# What a binder needs against UPF0235 protein A2Y54_04440

The target is UPF0235 protein A2Y54_04440, from Chloroflexota.

Target sequence: MVRKFTLHDGKRGSALTLRVTSRASRNAIVGVLNDGTIKVHLKAPPVNDKANQALIGLLAEVLQVAKSRIDIIAGATGRDKLVSVLDMDTSVAHKRIVAHIEEID

Starting binder: SLKEIMEKQKELMERLEKNQGEEVVKEVFKELKKLWDEFVKIVEEHDEEDSELASMARSAFTEQFNFIISLLEAIKKQQ

Predicted starting complex, target first:
Amino acid sequence: MVRKFTLHDGKRGSALTLRVTSRASRNAIVGVLNDGTIKVHLKAPPVNDKANQALIGLLAEVLQVAKSRIDIIAGATGRDKLVSVLDMDTSVAHKRIVAHIEEID
Amino acid sequence: SLKEIMEKQKELMERLEKNQGEEVVKEVFKELKKLWDEFVKIVEEHDEEDSELASMARSAFTEQFNFIISLLEAIKKQQ
């Protein structure tokens, strides 16, 4: 089911799958699963707009992009989230996240 | 089931292949978001987060959402 519907015009978003653990001791990206899903810890409770804002801020910092390039496109109230990053390839995003995690450990 | 999720993914993308008018693109976007929520429930309910089918479905979702977001941005620029 891998697709040929991808646009080739140079306007590309990268969709990232996230799994958020709430009520953690700090806001951090803590790992990447085998399928590329990014594990994130957030201090805030799961149903708080501030949790989503903290997530966007954390991703913007790690990926070195403006917050306006990041949208939560699905799962806004859930643990498992889909996030888009404008004008960034998914492989580049994952490489930056992996490098960030390795710096912390 | 995860097979049902992937069949629905295919059906939604087939609709989009036939008609990329603004209303259809927005409808498919909305339905795909709902399908993501269903997918998450199935994965959690059946403890299938690491399954090969779940991994395939996640990869398909990312490609589908990337495509739809690009279409929505192109439509917005026509205004």
């Amino acid at each position: 089911m891998v697709r040929k519907f991808t646009l080739h015009d140079g306007k590309r978003g990268s969709a990232l799958t996230l799994r958020v653990t709430s009520r953690a001791s700090r806001n951090a990206i803590v790992g990447v699963l085998n399928d590329g899903t990014i594990k994130v810890h957030l201090k805030a409770p799961p149903v708080n707009d501030k949790a989503n804002q903290a997530l966007i801020g954390l991703l913007a910092e790690v990926l070195q992009v403006a917050k306006s390039r990041i949208d939560i496109i699905a799962g806004a109230t859930g643990r498992d989230k889909l996030v888009s990053v404008l004008d960034m390839d998914t492989s580049v995003a994952h490489k930056r996240i992996v490098a960030h995690i390795e710096e912390i450990d | 089931s995860l097979k049902e999720i992937m069949e629905k993914q295919k059906e939604l993308m087939e609709r989009l292949e036939k008609n990329q008018g603004e209303e259809v693109v927005k409808e498919v976007f909305k339905e795909l978001k709902k399908l993501w929520d269903e997918f998450v429930k199935i994965v959690e309910e059946h403890d299938e987060e690491d399954s090969e089918l779940a991994s395939m479905a996640r990869s398909a979702f990312t490609e589908q959402f990337n495509f739809i977001i690009s279409l929505l941005e192109a439509i917005k620029k026509q205004q």

The structures and binding outcomes below all come from computed structure prediction, and none has been measured.

## 1. Phenylalanine in place of Trp36

Problem: The first swap puts phenylalanine in place of Trp36, on the binder's second helix. Which better describes this candidate: a stronger binder than the parent, or a weaker one?

Solution: A stronger binder, by prediction, and it becomes the parent. Trp36 lies against the target's Thr17, Ala74, Asp80, Lys81 and Leu82. Phe36 keeps all of these but Thr17 and adds Gly75. Nearby, binder Asp37 and Glu44 gain hydrogen bonds to the backbone of Gly75 and Arg79. Perhaps the smaller ring lets the two chains settle closer.

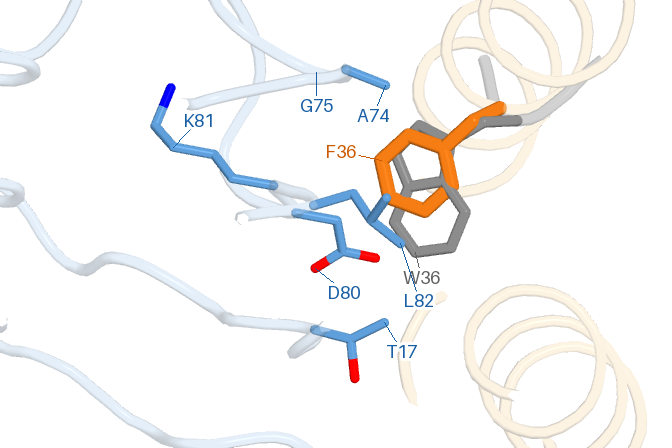
Phenylalanine in place of Trp36, with target residues Ala74, Gly75, Asp80, Lys81 and Leu82 among those drawn; the old side chain is gray, the new one orange and the target blue. Here and below, any dashes link polar atoms that lie close in one sampled model; only those that persist from model to model count as bonds in the text.

## 2. Leucine in place of Phe67, valine in place of Ala74

Problem: Two swaps on the third helix come together: leucine in place of Phe67 and valine in place of Ala74. How does this candidate fare against the target compared with the parent?

Solution: It is predicted to fare about equally, so the parent stays. Phe67 rests on the target's Leu7, and Leu67 has no steady contact. Ala74 of the binder only brushes Thr6, and Val74 only brushes Leu7. The likely reading is that little of the predicted binding depends on either side chain.

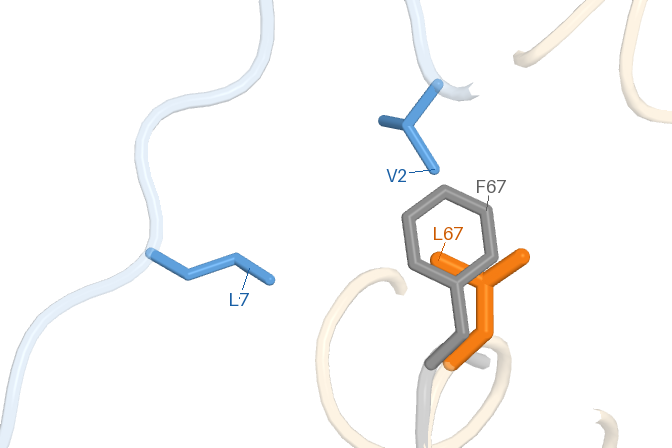
Leucine in place of Phe67, near target residues Val2 and Leu7.

## 3. Valine in place of Thr62, serine in place of Asn66

Problem: Still on the third helix, valine goes in place of Thr62 and serine in place of Asn66. Good idea or bad idea for binding?

Solution: A good idea; predicted affinity rises, and this candidate becomes the parent. Thr62 only skims Ala15 and Thr17, while Val62 lies against Thr90. Asn66 hydrogen-bonds to the backbone of Ala15 and to Thr90; Ser66 keeps the first bond and gives up the second. Valine's greasier side chain may suit packing better than threonine's, but the pair was tried together, so neither swap can claim the gain.

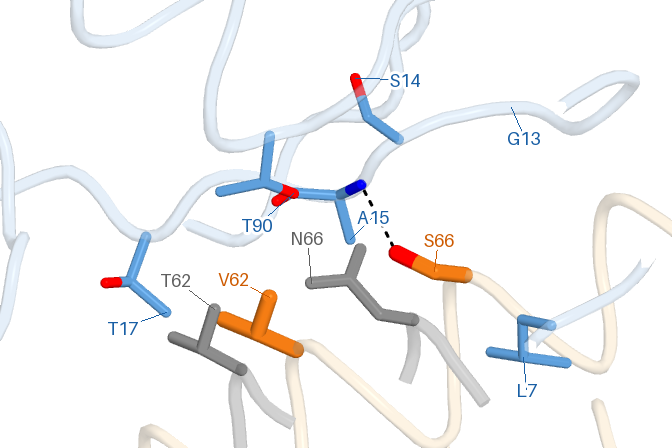
Valine in place of Thr62 and serine in place of Asn66, with target residues including Ser14, Ala15, Thr17 and Thr90.

## 4. Leucine in place of Phe65

Problem: Leucine now goes in place of Phe65, on the third helix. How does this alter the way the binder recognises the target?

Solution: Recognition is predicted to improve, and the parent changes again. Phe65 touches the target's Ile73 and Leu82; Leu65 keeps only Leu82. Binder Val62 moves its contact from Thr90 to Thr17. On paper this is no richer an interface, so the contacts don't account for the gain. A smaller nonpolar side chain is evidently enough here.

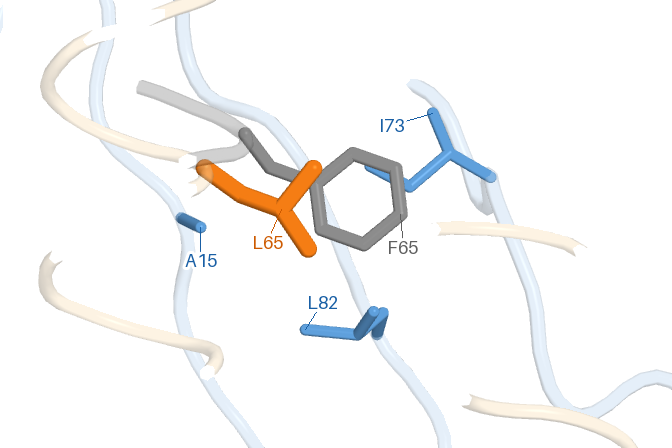
Leucine in place of Phe65, with target residues Ala15, Ile73 and Leu82.

## 5. Methionine in place of Ile69

Problem: Further along the third helix, methionine goes in place of Ile69. Does it leave the target bound more firmly than the parent does?

Solution: No, far less firmly, by prediction; the parent stands. Ile69 nestles against Gly13 and Ser84. Met69 keeps Ser84 and reaches Ser14 and Ala15, but loses Gly13. Elsewhere, binder Phe29 lets go of Ile73, and Ser66 loses its hydrogen bond to Thr90. The longer, more flexible side chain probably fits this spot poorly, even though it touches more residues.

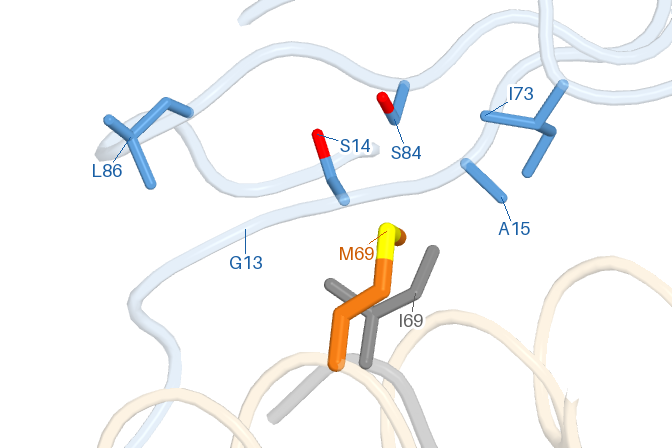
Methionine in place of Ile69, with target residues including Gly13, Ser14, Ala15 and Ser84.

## 6. Arginine in place of Glu44, lysine in place of Asp50

Problem: Two acids become bases: arginine in place of Glu44, on the second helix, and lysine in place of Asp50, in the loop after it. How would the binder fare relative to the parent?

Solution: Likely far worse, so the parent is kept. Glu44 hydrogen-bonds to the backbone of Arg79, and Asp50 forms a salt bridge with Arg19. Neither replacement holds a steady contact. Positive side chains facing the target's arginines should repel them, though the pair can't show which swap costs more.

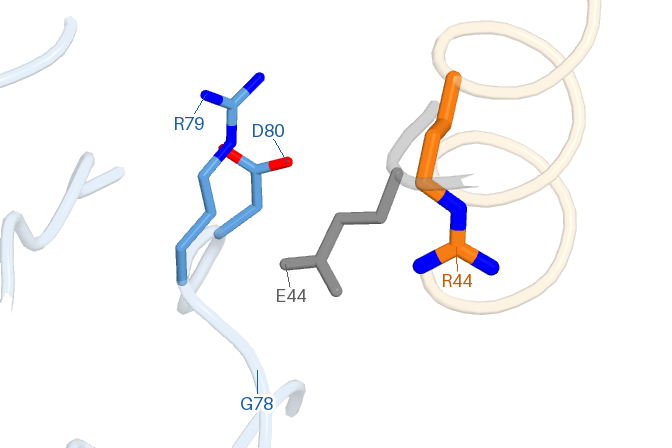
Arginine in place of Glu44, with target residues Gly78, Arg79 and Asp80.

## 7. Tyrosine in place of Phe36, glutamate in place of Ser70

Problem: Tyrosine goes in place of Phe36, on the second helix, and glutamate in place of Ser70, on the third. Is the result a stronger binder than the parent, or a weaker one?

Solution: A much weaker one, by prediction, and the parent remains. Tyr36 gains a hydrogen bond to the backbone of Asp80 but loses Gly75. Ser70 gives up its bond to the backbone of Gly13, and Glu70 leans on Leu7 and Arg12 instead. Binder Arg58 also loses a salt bridge with Asp80. Swapping small serine for a bulky, charged residue may disturb the fit, but the blame can't be divided.

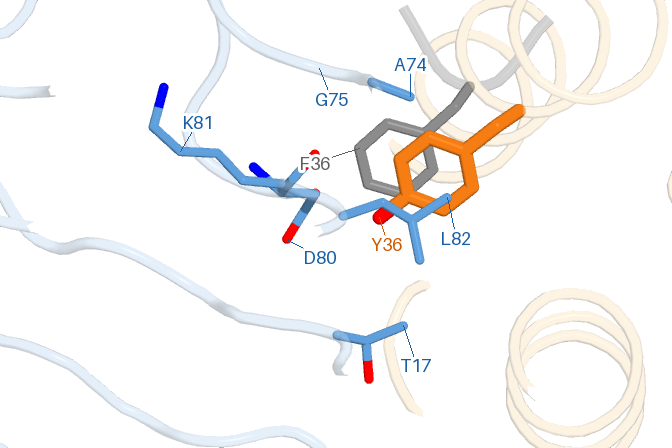
Tyrosine in place of Phe36, with target residues including Ala74, Gly75, Asp80 and Leu82.

## 8. Glycine in place of Asp50, valine in place of Ile69

Problem: Glycine goes in place of Asp50, in the loop, and valine in place of Ile69, on the third helix. How does this candidate fare?

Solution: It is predicted to fare far worse, and the parent holds. Gly50 has no side chain to keep the salt bridge with Arg19. Val69 still touches Ser84 but no longer Gly13, as might be expected of a shorter side chain. Glu44 does pick up a salt bridge with Arg79, which evidently doesn't make up the loss. The two swaps can't be separated.

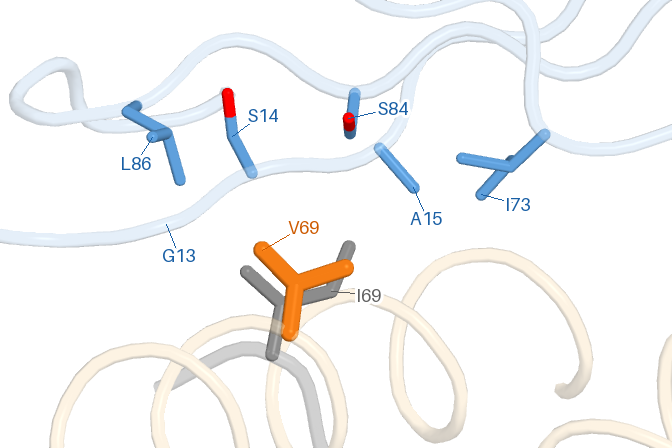
Valine in place of Ile69, with target residues including Gly13, Ala15, Ile73 and Ser84.

## 9. Serine in place of Ile69

Problem: Serine goes in place of Ile69, with nothing else changed. Good idea or bad?

Solution: A bad idea; predicted binding drops sharply, and the parent is unchanged. Ile69's packing against Gly13 and Ser84 disappears, leaving Ser69 a glancing touch on Ile73. Ser66 also loses its hydrogen bonds to the Ala15 backbone and Thr90. Serine is probably too small and polar to fill a place that isoleucine fills with greasy bulk.

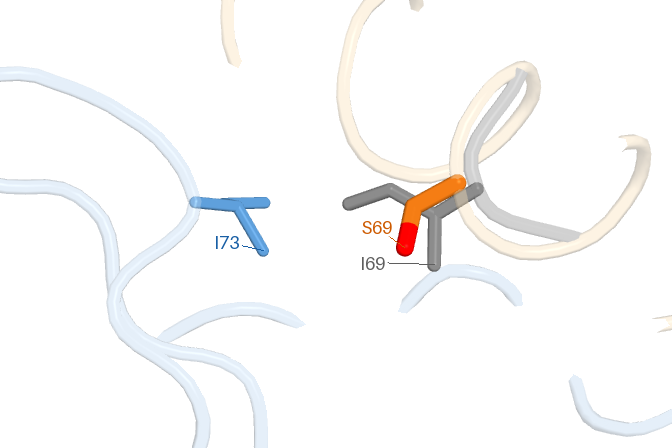
Serine in place of Ile69, near target residue Ile73, with the old binder laid onto the new pose.

## 10. Isoleucine in place of Phe36

Problem: Isoleucine goes in place of Phe36, on the second helix. How does this alter recognition of the target?

Solution: Recognition is predicted to worsen greatly, so the parent stays. Phe36 lies against Ala74, Gly75, Asp80, Lys81 and Leu82. For Ile36 the prediction settles on no reliable placement, so there are no new contacts to compare. Isoleucine is also nonpolar, which suggests that the flat aromatic ring itself matters.

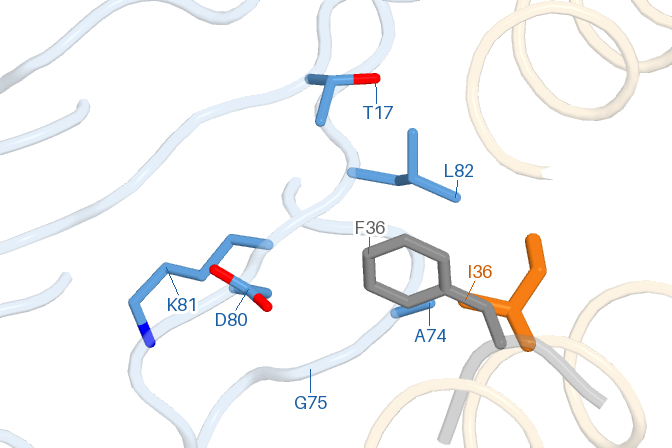
Isoleucine in place of Phe36, with target residues including Ala74, Gly75, Lys81 and Leu82.

## 11. Serine in place of Asp37, methionine in place of Ile69

Problem: Serine goes in place of Asp37, on the second helix, together with methionine in place of Ile69. Is the target bound more firmly than by the parent?

Solution: No, far less firmly, by prediction, and the parent is retained. Asp37 hydrogen-bonds to the backbone of Gly75, but the new complex can't be placed reliably, so the fate of that bond is unknown. Methionine at 69 is already predicted to do great harm alone, so the cost of the shorter, uncharged Ser37 remains unclear.

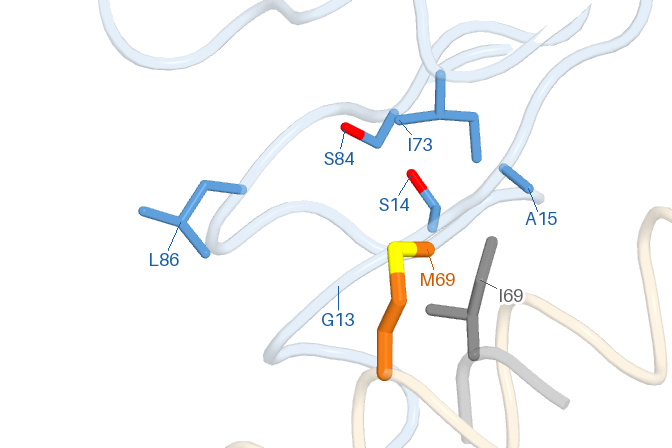
Methionine in place of Ile69, with target residues including Gly13, Ser14, Ala15 and Ser84.

## 12. Histidine in place of Ser55

Problem: Histidine goes in place of Ser55, on the third helix. How would the binder fare relative to the parent?

Solution: Likely on par, so the parent doesn't change. Ser55 hydrogen-bonds to the target's Asp35 and rests against it, and His55 does both as well. Both side chains are polar, which plausibly explains the even result.

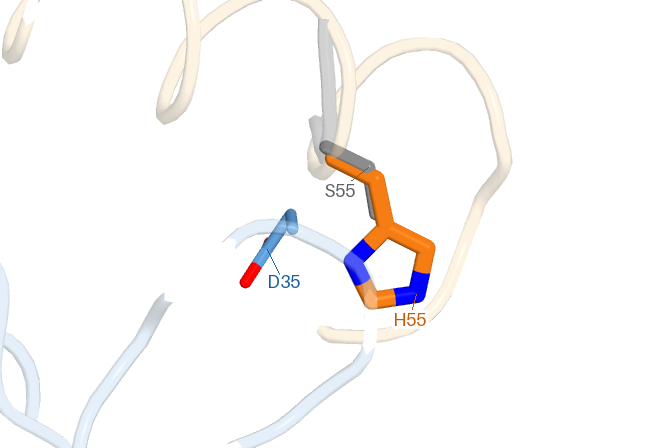
Histidine in place of Ser55, beside target residue Asp35.

## 13. Arginine in place of Glu44, proline in place of Ser55

Problem: Arginine goes in place of Glu44, on the second helix, and proline in place of Ser55, on the third. A stronger binder, or a weaker one?

Solution: A much weaker one, by prediction; the parent stays. Arg44 finds no steady contact, and Pro55 still lies against Asp35 but loses the hydrogen bond. Asp50's salt bridge with Arg19 goes too. Placing a positive charge near Arg79 is a likely handicap, but proline may contribute as much.

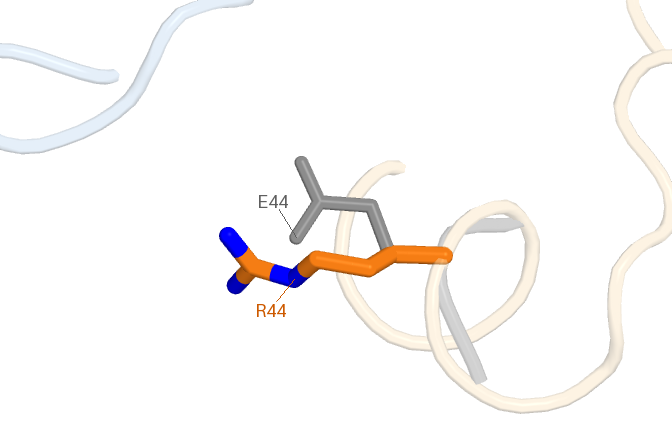
Arginine in place of Glu44, with the old binder laid onto the new pose and no target residue close enough to be drawn.

## 14. Serine in place of Glu14, isoleucine in place of Ser59

Problem: Serine goes in place of Glu14, on the first helix, and isoleucine in place of Ser59, on the third. How does this candidate compare with the parent?

Solution: It is predicted to fare better and becomes the parent. Position 14 has no steady contact before or after. Ser59 only grazes Asp35, whereas Ile59 lies against it, and Ile69 gains a contact with Ala15. The larger side chain at 59 may help by covering more surface, though the swaps were not tried apart.

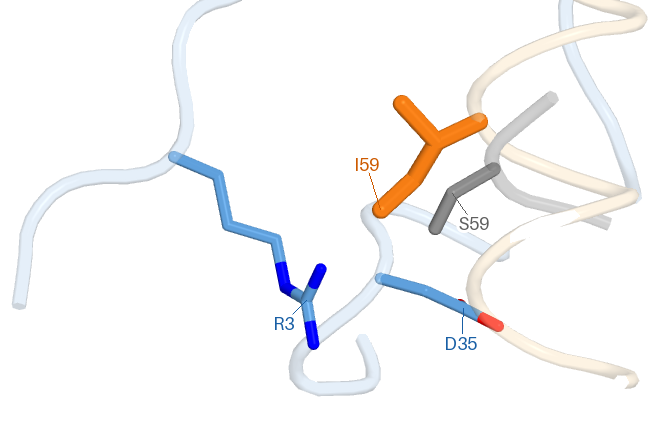
Isoleucine in place of Ser59, with target residues Arg3 and Asp35.

## 15. Methionine in place of Ile69, alanine in place of Glu73

Problem: Methionine goes in place of Ile69 and alanine in place of Glu73, both on the third helix. Good idea or bad idea?

Solution: A bad idea; predicted binding drops, and the parent stays. The whole pose shifts. Met69 keeps Gly13, Ala15 and Ser84 and adds Ser14, while Ala73 loses Glu73's contact with Leu86. Ser70 also loses its bond to the Gly13 backbone. Alanine's short side chain may simply not reach, but this pair alone can't settle it.

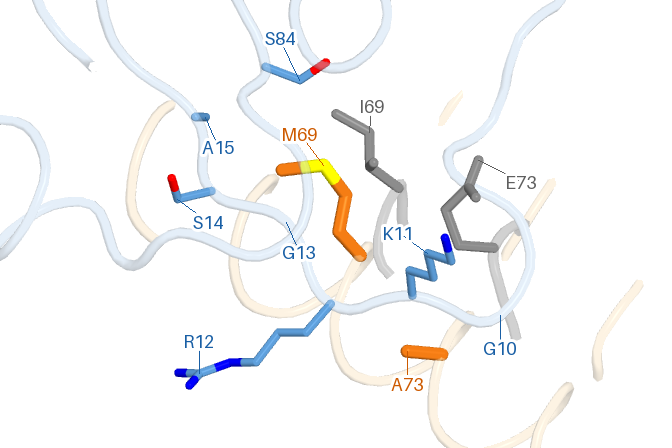
Methionine in place of Ile69 and alanine in place of Glu73, with target residues including Lys11, Arg12, Gly13 and Ser84.

## 16. Alanine in place of Glu73

Problem: Here alanine goes in place of Glu73 alone. How does it alter recognition?

Solution: Recognition is predicted to worsen, and the parent is kept. Glu73 rests against Leu86, and Ala73 has no steady contact. A new salt bridge from binder Glu49 to Arg19 doesn't rescue the result. Losing the longer side chain's reach is the likely cost.

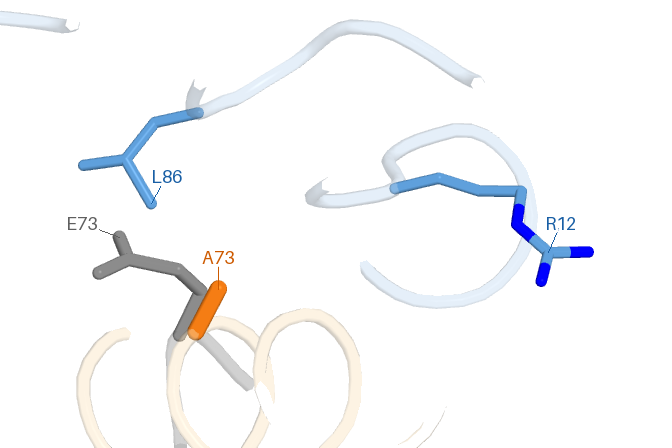
Alanine in place of Glu73, with target residues Arg12 and Leu86.

## 17. Methionine in place of Ile69, on the newer parent

Problem: Methionine goes in place of Ile69 alone, now beside Ile59. Does it hold the target more firmly than the parent?

Solution: No, far less firmly, by prediction; the parent stands. Met69 trades Gly13 for Ser14, Phe29 loses Ile73, and Ser66 loses its contacts with Ser14 and Thr90. As before, methionine's length and flexibility probably suit the site badly. The contacts don't explain why adding alanine at 73 made the predicted loss milder.

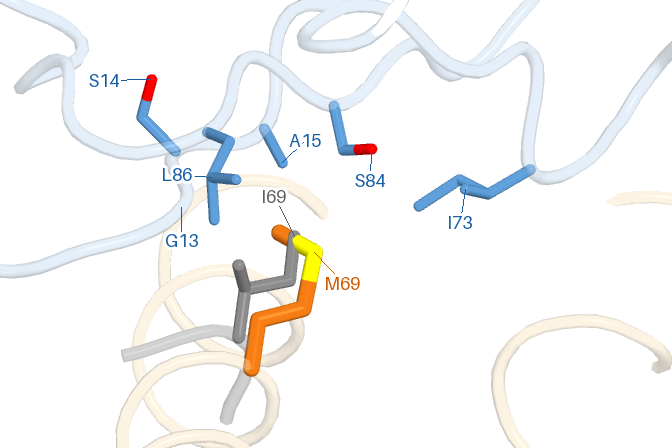
Methionine in place of Ile69 on the newer parent, with target residues including Gly13, Ser14, Ala15 and Ile73.

## 18. Methionine in place of Ile69, serine in place of Gln78

Problem: Methionine goes in place of Ile69 and serine in place of Gln78, near the end of the third helix. How would this binder fare?

Solution: Likely far worse than the parent, which remains. Position 78 has no steady contact either way, while Met69 again loses Gly13. Since methionine alone is predicted to be about as harmful, it probably accounts for most of the drop.

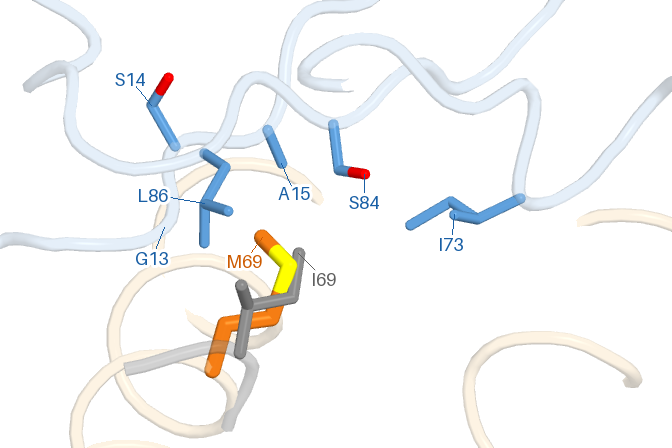
Methionine in place of Ile69, from the candidate that also changes Gln78, with target residues including Gly13, Ser14, Ala15 and Ser84.

## 19. Glycine in place of Glu63

Problem: Glycine goes in place of Glu63, on the third helix. Is this candidate stronger or weaker than the parent?

Solution: Neither; it is predicted to bind equivalently, and the parent is unchanged. Glu63 only brushes Thr6, and Gly63 touches nothing steadily. Ile69 loses Ala15 but evidently manages without it. A side chain with so little contact probably has little to lose.

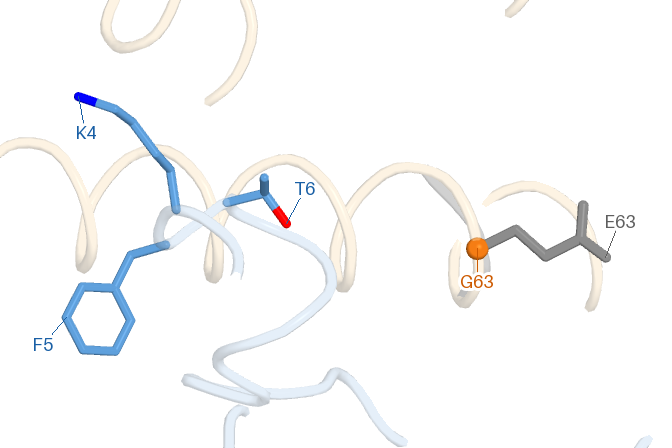
Glycine in place of Glu63, with target residues Lys4, Phe5 and Thr6.

## What this target wants from a binder

The best design overall is the candidate with Ser14 and Ile59, which also carries Phe36, Val62, Leu65 and Ser66. It is predicted to bind far better than the starting binder.

Final binder: SLKEIMEKQKELMSRLEKNQGEEVVKEVFKELKKLFDEFVKIVEEHDEEDSELASMARIAFVEQLSFIISLLEAIKKQQ

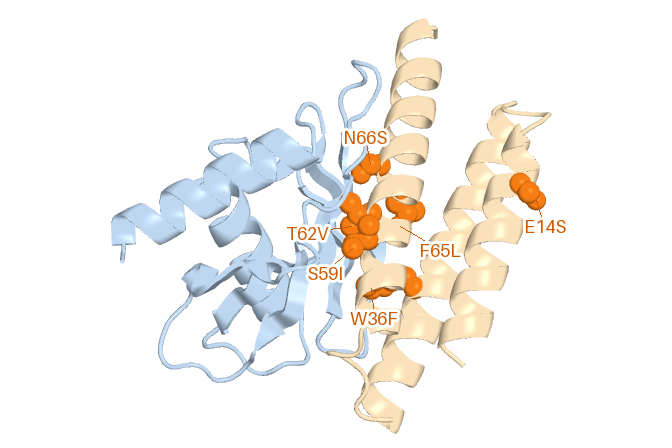
The whole final complex, with the target pale blue, the binder pale orange, and the side chains that differ from the start shown as orange spheres.

The predictions favor two nonpolar anchors. Position 36 wants phenylalanine, against Ala74, Gly75, Lys81 and Leu82: tryptophan ranks lower and isoleucine far lower, while tyrosine failed only in company with another swap. Position 69 wants isoleucine, against Gly13 and Ser84. Methionine and serine each cost a great deal alone, and valine did poorly alongside the loss of Asp50.

Around these anchors, the predictions favor acids facing the target's arginines: Glu44 and Glu49 near Arg79, Asp50 near Arg19. Basic replacements at 44 and 50 are best avoided, though they were tried only in pairs. Asp37, bonded to the Gly75 backbone, looks worth keeping, on less certain evidence. Glu73 should keep its reach to Leu86, since alanine there is predicted to weaken binding.

Near Asp35, position 55 accepts serine or histidine, Arg58 supplies a salt bridge, and isoleucine at 59 came with a gain. Leucine suits 65, beside Leu82. Valine at 62 and serine at 66 arrived together, so their shares are unknown. Positions 63, 67 and 74 seem free to vary, at least as far as they were tested.